# Fitting a minibinder to a Desulfuromonadia RES domain

The site on this RES domain-containing protein from Desulfuromonadia mixes charged side chains, hydrophobic ones and glycine-rich backbone. A binder has to cover that surface while making up for the hydrogen bonds to water that it displaces. All structures and binding effects described here are computed, not measured in a laboratory.

Target sequence: MELYKLTALEFAHDLSGEGTRIHGGRWTPKGIPAIYTAESVALCALEILVRVPTPKMFSRNIIAVPDTASIETVSLDDLPTDWQLVESYDRLHSIGKSWAKRKDALLLKVPSAVVSGEGWNYIINPLHPEIAMVEIKDTAPFCLDHRLFKNNR

Starting binder, 92 residues: SRERQEEVYDIHEHIRDQMQEALEFAEKSSGYDPDTARFLRESLAEADRLLEEYEAARAAGDPARLEEAADRMADFNERVQDELLYIQQNWI

A model of the two together, with the target as the first chain:
């Protein structure tokens, strides 16, 4: 299967999960390395658009994961109603921390917050034994269409 | 130009709001990060100084001073946006 990530150009080939280990993420607390990806470039683009007010150049990375890779799925039915809000981050971190420590699955499949669960993010555990089968298949320059930004008319 | 100056100002206010939100989050989370909080506090203080100079130049009606203030603000916006994206990219 193919997963997608937009990164700064200097991180185009990085599978360490170091940025997430340093700063944390929605599903994993600081101190746990993890690689956050999306099911499509379009979903990656939406995630950038909520933070970045002007066009920027990224590396679009295609990450190949074997179809046999182990996957643990978080269902919306198992989440509190306010799962997208700050008040739920401790609950989400408990889920991600447990997944990362158990190493039962290479991937944590989670609802996408930017589209209110109508799509998927996949978090890769760089410390899972199956990580040896994960590779960056392709990288290319990527910039969001300038018409997506507030002051472009 | 005035259009550029207004755009830089609007981006600056957006980034300032984003930093304030990130600082509040860092202070509320179970995983407080003192290095990130220090970066955000220092950057917010710099943002305030840049805004004060921009407003002073605007109030003085000094076009060259205003353009210089907008340039400094634009440089700040770019540097901070890159770091904020790195900090926040996986929280979206």
């Amino acid at each position: 299967m193919e997963l997608y990530k937009l990164t700064a150009l200097e991180f185009a080939h990085d599978l360490s999960g170091e940025g997430t280990r340093i700063h944390g993420g929605r599903w994993t607390p600081k101190g746990i390395p993890a690689i956050y990806t999306a099911e499509s470039v379009a979903l990656c683009a939406l995630e950038i658009l909520v933070r970045v007010p002007t066009p920027k150049m990224f590396s679009r990375n295609i990450i190949a994961v074997p179809d046999t890779a182990s996957i643990e799925t978080v269902s919306l039915d198992d989440l509190p109603t306010d799962w997208q809000l700050v008040e739920s981050y401790d609950r989400l971190h408990s889920i991600g921390k447990s997944w990362a420590k158990r190493k039962d699955a290479l991937l944590l499949k989670v609802p996408s917050a930017v589209v209110s669960g109508e799509g998927w993010n996949y978090i890769i555990n760089p410390l899972h034994p199956e990580i040896a089968m994960v590779e960056i298949k392709d990288t290319a320059p990527f910039c969001l269409d300038h018409r997506l930004f507030k002051n472009n008319r | 130009s005035r259009e550029r100056q207004e755009e830089v100002y609007d981006i600056h206010e957006h980034i300032r709001d984003q930093m304030q939100e990130a600082l509040e989050f860092a202070e509320k989370s179970s995983g407080y990060d003192p290095d990130t909080a220090r970066f955000l506090r220092e950057s917010l203080a710099e943002a305030d100084r840049l805004l004060e100079e921009y407003e002073a130049a605007r109030a003085a009606g000094d076009p060259a001073r205003l353009e210089e203030a907008a340039d400094r603000m634009a440089d700040f916006n770019e540097r901070v946006q890159d770091e904020l994206l790195y900090i926040q990219q996986n929280w979206i």

Each variant alters the binder and is compared with the reference, the best design up to that point.

## 1. F25D+L85F

Binder Phe25 rests on target Val86 and Tyr89, and binder Leu85 on target Ile48, Val52 and Phe58. Put simply, F25D+L85F is predicted to leave binding about as tight as before, so the reference stays. Asp25 only grazes Val86, while Phe85 meets target Thr7, Ile48 and Phe58. Both changes may be tolerated, or their effects may cancel.

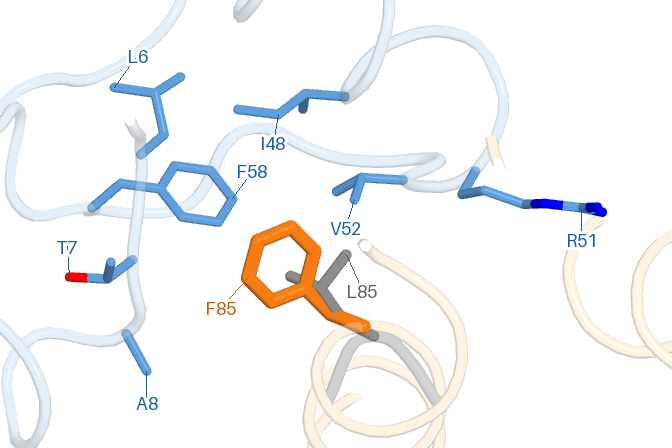
L85F near target Thr7, Ile48, Val52 and Phe58, with the old side chain gray, the new one orange and target residues blue. Each close-up shows one of several predicted models, with close polar atoms joined by dashes; the text counts only contacts that most of the models share.

## 2. E7T

Binder Glu7 brushes target Asn151. Versus the reference, the E7T variant is predicted to be about as good a binder, and it is not kept. Thr7 has no lasting target contact, and binder Ile11 leaves target Pro53. Position 7 seems too peripheral to matter much.

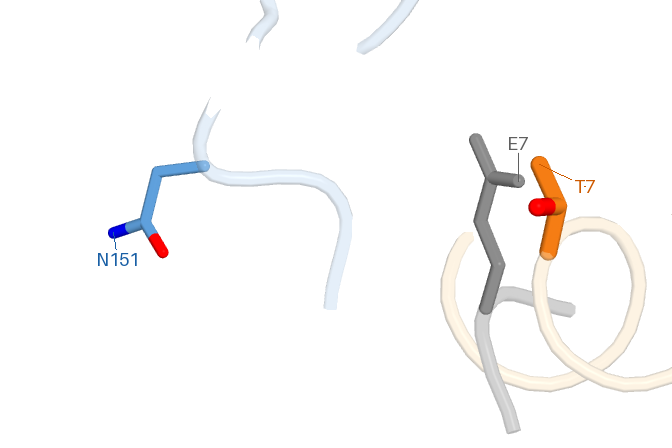
E7T near target Asn151.

## 3. D82L+W91A

Binder Asp82 forms a salt bridge with target Lys56. Binder Trp91 hydrogen-bonds to the backbone of target His23 and Gly24 and lies against Gly25, Arg26, Tyr89 and His93. Predicted affinity after D82L+W91A falls sharply, and the pair is dropped. No reliable bound structure emerges. Losing the charge pair, the hydrogen-bonding ring or both could be responsible.

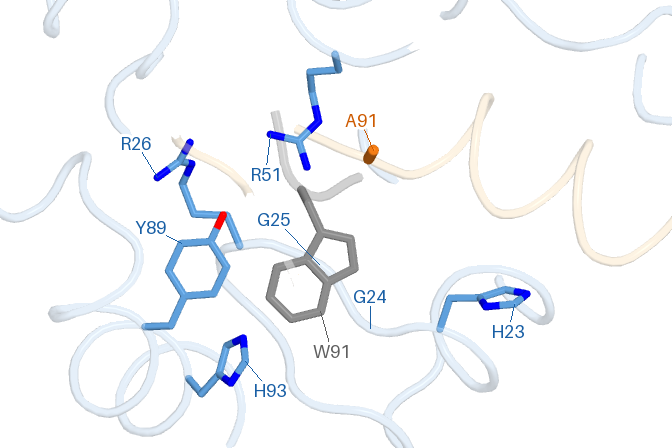
W91A near target His23, Gly24, Gly25, Arg26, Tyr89 and His93.

## 4. E7K+F25A

Binder Glu7 skims target Asn151, and binder Phe25 covers target Val86 and Tyr89. With E7K+F25A engineered in, the target is expected to find an essentially unchanged partner, so the reference stands. Lys7 lies against Asn151, Ala25 still reaches both hydrophobic neighbors, and binder Lys28 pairs with target Glu87. A ring at position 25 appears dispensable.

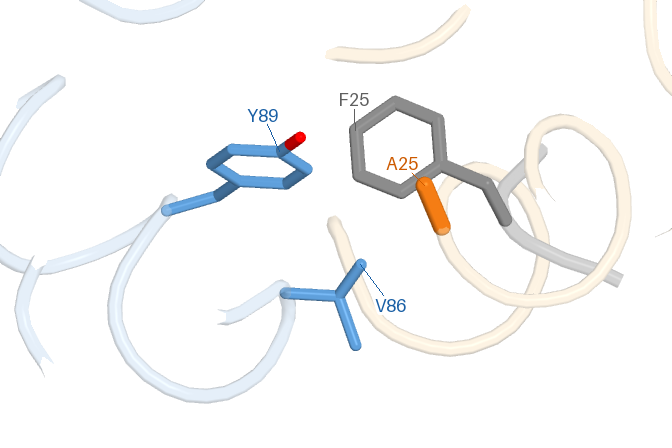
F25A near target Val86 and Tyr89.

## 5. E7K+W91H

Binder Glu7 is at the fringe by target Asn151, while binder Trp91 spans the target's His23–Arg26 stretch, Tyr89 and His93. With E7K+W91H in place, the target is engaged better in the prediction, and this becomes the reference.

Lys7 contacts Asn151. His91 is smaller than tryptophan but also has a ring NH, and it keeps the hydrogen bonds to the His23 and Gly24 backbone. A backbone hydrogen bond now links it to target Arg51. Binder His14 and Gln18 gain hydrogen bonds to the target's Val50 backbone and Arg51, respectively. The smaller ring may let the binder settle more closely, though W91H is not tested alone.

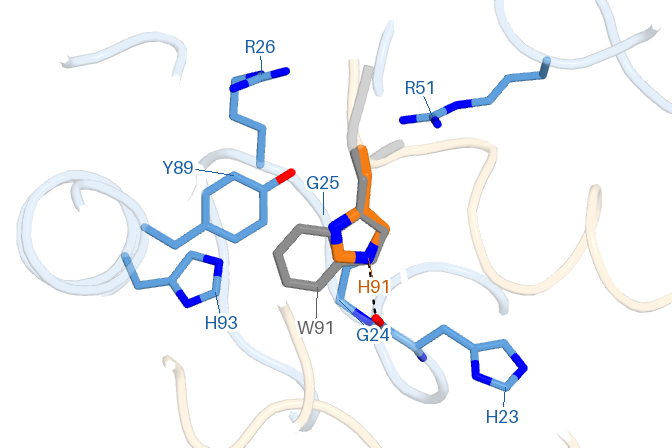
W91H near target His23, Gly24, Gly25, Arg26 and Arg51.

## 6. E6Y+Y86N

Binder Glu6 scarcely reaches target Asn151, whereas binder Tyr86 nestles against target Phe11, Gly19 and His23. For E6Y+Y86N, computed binding is lower, and neither is retained. Tyr6 finds no stable partner, Asn86 only skims Phe11 and His23, and binder His14 loses its hydrogen bond to Val50. Lost aromatic packing is a plausible cause, although the substitutions are not separated.

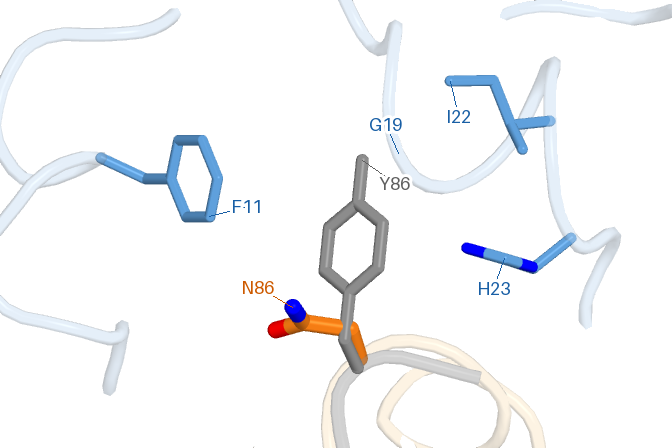
Y86N near target Phe11, Gly19, Ile22 and His23.

## 7. H14F

Binder His14 hydrogen-bonds to the backbone of target Val50 and contacts Arg51 and Pro53. In short, H14F is predicted to make the binder stick more tightly, and it is carried forward. Phe14 gives up the hydrogen bond but lies across Arg51, Val52 and Pro53, and binder Asp33 gains a salt bridge with target Lys30. Valine, proline and the arginine's carbon chain probably suit a nonpolar ring better than a polar one.

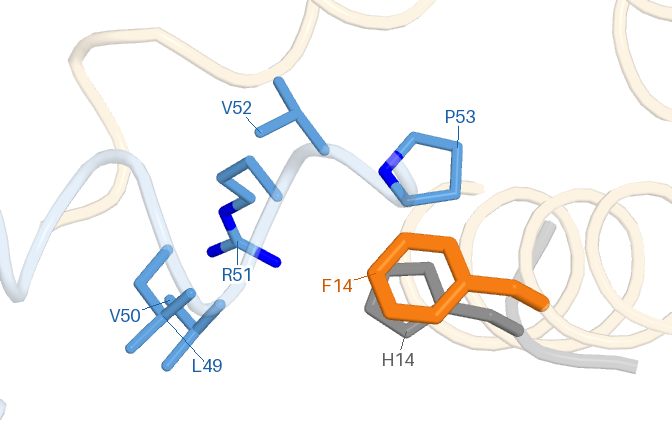
H14F near target Val50, Arg51, Val52 and Pro53.

## 8. D33H+I87H

Binder Asp33 pairs with target Lys30, and binder Ile87 leans on target His23. Against the reference, D33H+I87H is probably a much weaker binder, and it is discarded. Its placement on the target is too uncertain to assign contacts. The missing negative charge, the polar ring replacing isoleucine or both may be to blame.

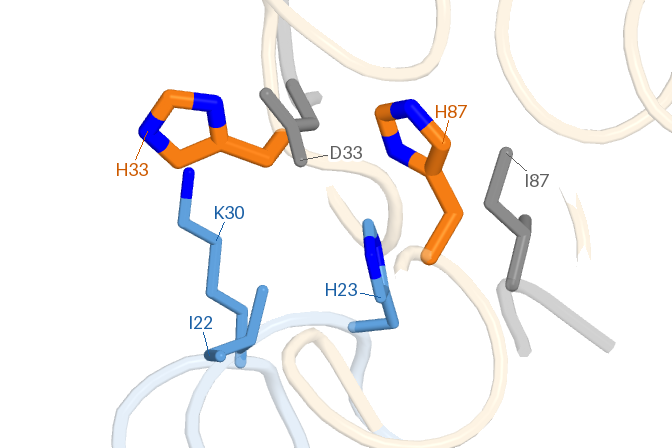
D33H+I87H laid onto the earlier design's pose, near target Ile22, His23 and Lys30.

## 9. I87W

This variant changes only binder Ile87, the neighbor of target His23. Modelled affinity after I87W is greatly reduced, so isoleucine stays. Trp87 still contacts His23, but the binder's tail shifts: Asn90, His91 and Ile92 lose contacts with target Lys5, Arg51 and Tyr36, respectively, while others form. The bulky ring may be unsettling the tail.

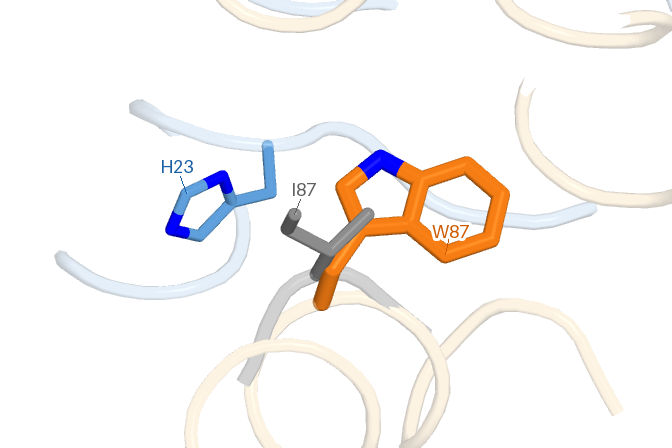
I87W near target His23.

## 10. N90D

Binder Asn90 hydrogen-bonds to target Lys5 and Thr20, pairs backbone to backbone with Arg26, and touches Tyr36. Given N90D, the target is predicted to find about as tight a partner, and Asn90 remains. Asp90 preserves these contacts and makes the Lys5 link a salt bridge. The cost of stripping water from a charged group may offset that attraction.

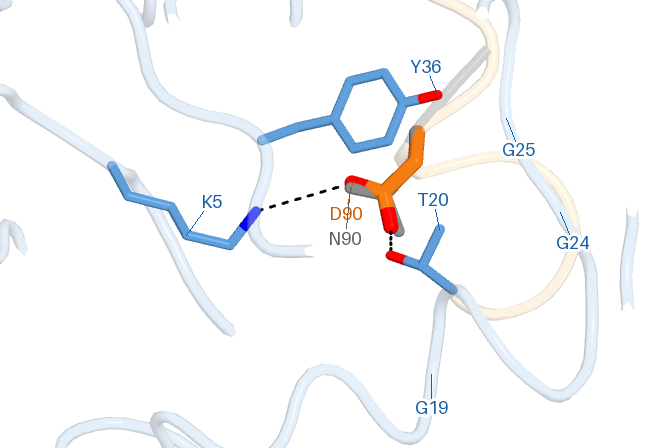
N90D near target Lys5, Thr20 and Tyr36.

## 11. K7A+S30A

Binder Lys7 and Ser30 make only glancing contact with target Asn152 and Asp90, respectively. With K7A+S30A in place, the modelled binder engages the target about as well as the reference, which is retained. Ala7 still brushes Asn152, and Ala30 has no consistent contact. Neither original side chain seems to contribute much here.

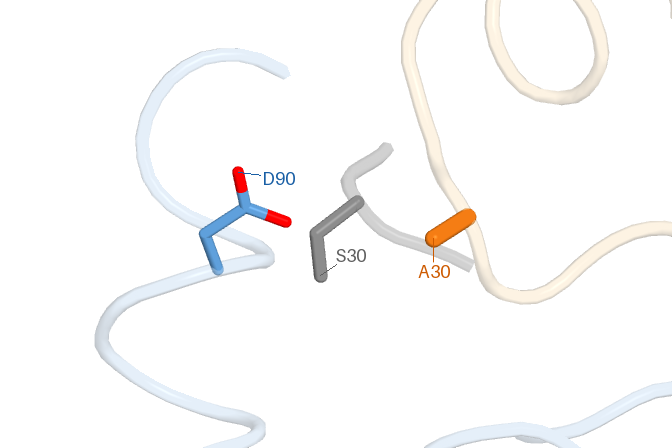
S30A near target Asp90.

## 12. Y86Q

Binder Tyr86 now sits against target Phe11, Gly19, Ile22 and His23. For Y86Q, predicted binding is lower, so tyrosine is kept. Gln86 merely grazes target Ala8, Phe11 and His23, and binder Asp33 and Asn90 lose their links to target Lys30 and Lys5. As with asparagine, an amide apparently cannot replace the broad face of the ring.

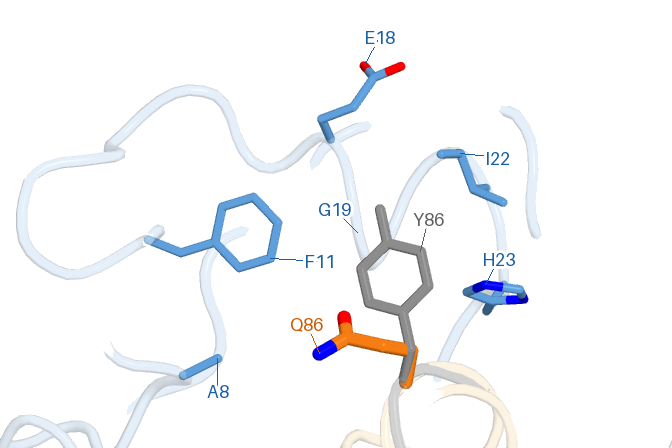
Y86Q near target Ala8, Phe11, Gly19, Ile22 and His23.

## 13. D10N+I87F

Binder Asp10 has no regular target partner, and binder Ile87 contacts target His23. D10N+I87F is predicted to make the binder stick less tightly, and it is set aside. Asn10 brushes target Asn152 and Arg153. Phe87 keeps the His23 contact, but binder Tyr86 leaves target Gly19. A poorly accommodated ring at 87 would fit variants 8 and 9, though D10N may contribute.

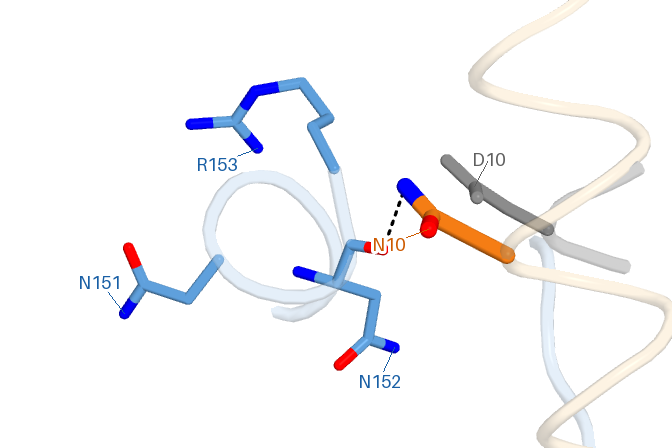
D10N near target Asn151, Asn152 and Arg153.

## 14. F25I+K28H

Binder Phe25 touches target Val86, Tyr89 and His93, and binder Lys28 forms a salt bridge with target Glu87. Versus the reference, F25I+K28H is predicted to be the stronger binder, and it takes over that role.

Ile25 keeps Val86 and Tyr89, while His28 loses the salt bridge and just reaches target Asp90. Binder Ser30 and His91 gain hydrogen bonds to target His93 and Tyr89, respectively. The pair may let this edge sit better, but neither substitution can be credited alone.

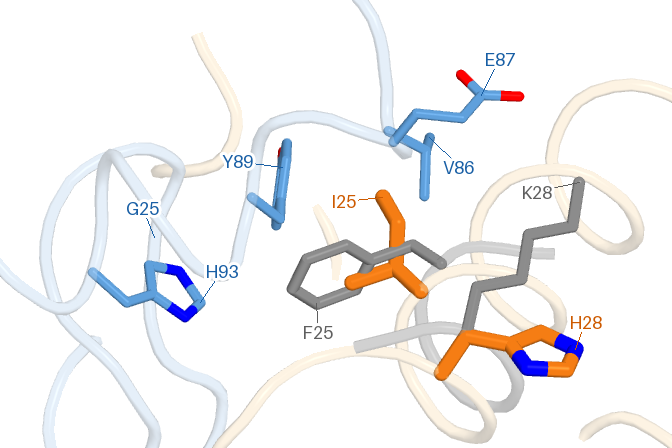
F25I+K28H near target Val86, Glu87, Tyr89 and His93.

## 15. L85E+Y86K

Binder Leu85 contacts target Val52, Lys56 and Phe58, and binder Tyr86 covers target Phe11, Gly19, Ile22 and His23. Computed affinity after L85E+Y86K is reduced, and the reference holds. Glu85 forms salt bridges with target Arg51 and Lys56, but binder Gln18, Glu21 and Gln88 lose interactions with Arg51. Lys86 hardly reaches His23. The new charge pairs apparently do not repay the lost packing and displaced contacts.

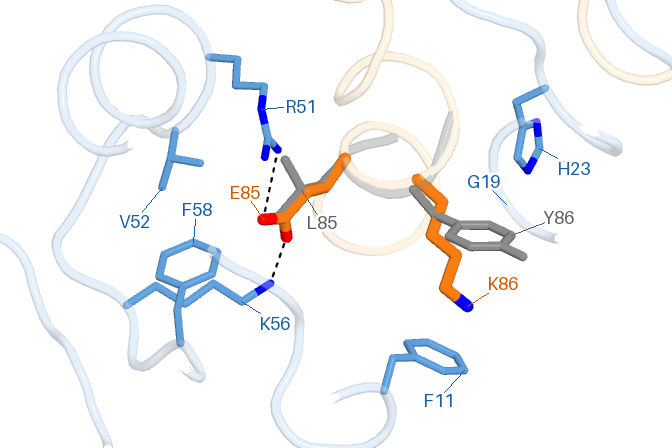
L85E+Y86K near target Phe11, His23, Arg51, Lys56 and Phe58.

## The resulting design

Variant 14 is the best overall, carrying E7K+H14F+F25I+K28H+W91H. It is predicted to bind far better than the starting design, with a confidently modelled interface.

Final sequence: SRERQEKVYDIHEFIRDQMQEALEIAEHSSGYDPDTARFLRESLAEADRLLEEYEAARAAGDPARLEEAADRMADFNERVQDELLYIQQNHI

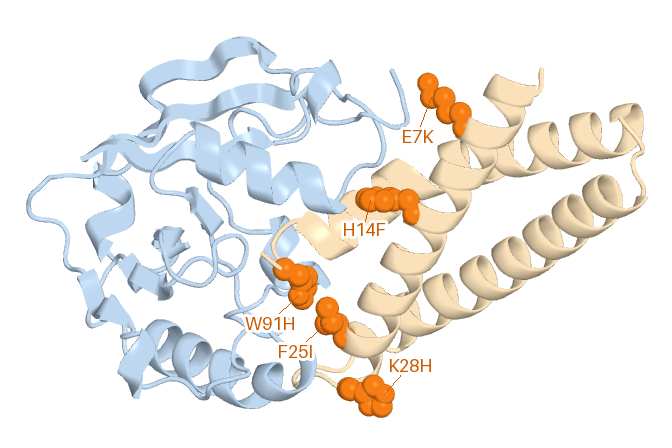
The final complex, with the target pale blue, the binder pale orange and side chains that differ from the start as orange spheres.

## What the target wants

The predictions favor a nonpolar ring at binder position 14, over target Arg51, Val52 and Pro53, and tyrosine at 86, against target Phe11, Gly19, Ile22 and His23. They also favor isoleucine at 87 and a hydrophobic residue at 85.

In the binder's tail, either asparagine or aspartate suits position 90, facing target Lys5 and Thr20. Histidine at 91 hydrogen-bonds to the target's His23–Gly24 backbone. Binder Ile25 with His28 is favored as a pair, while position 7 accepts varied side chains.

The predictions argue against rings at 87 and against amides or lysine at 86. Binder Asp33 and Asp82, which face target lysines, are safest left alone, although each is replaced only alongside another substitution. An added salt bridge does not by itself mean tighter predicted binding.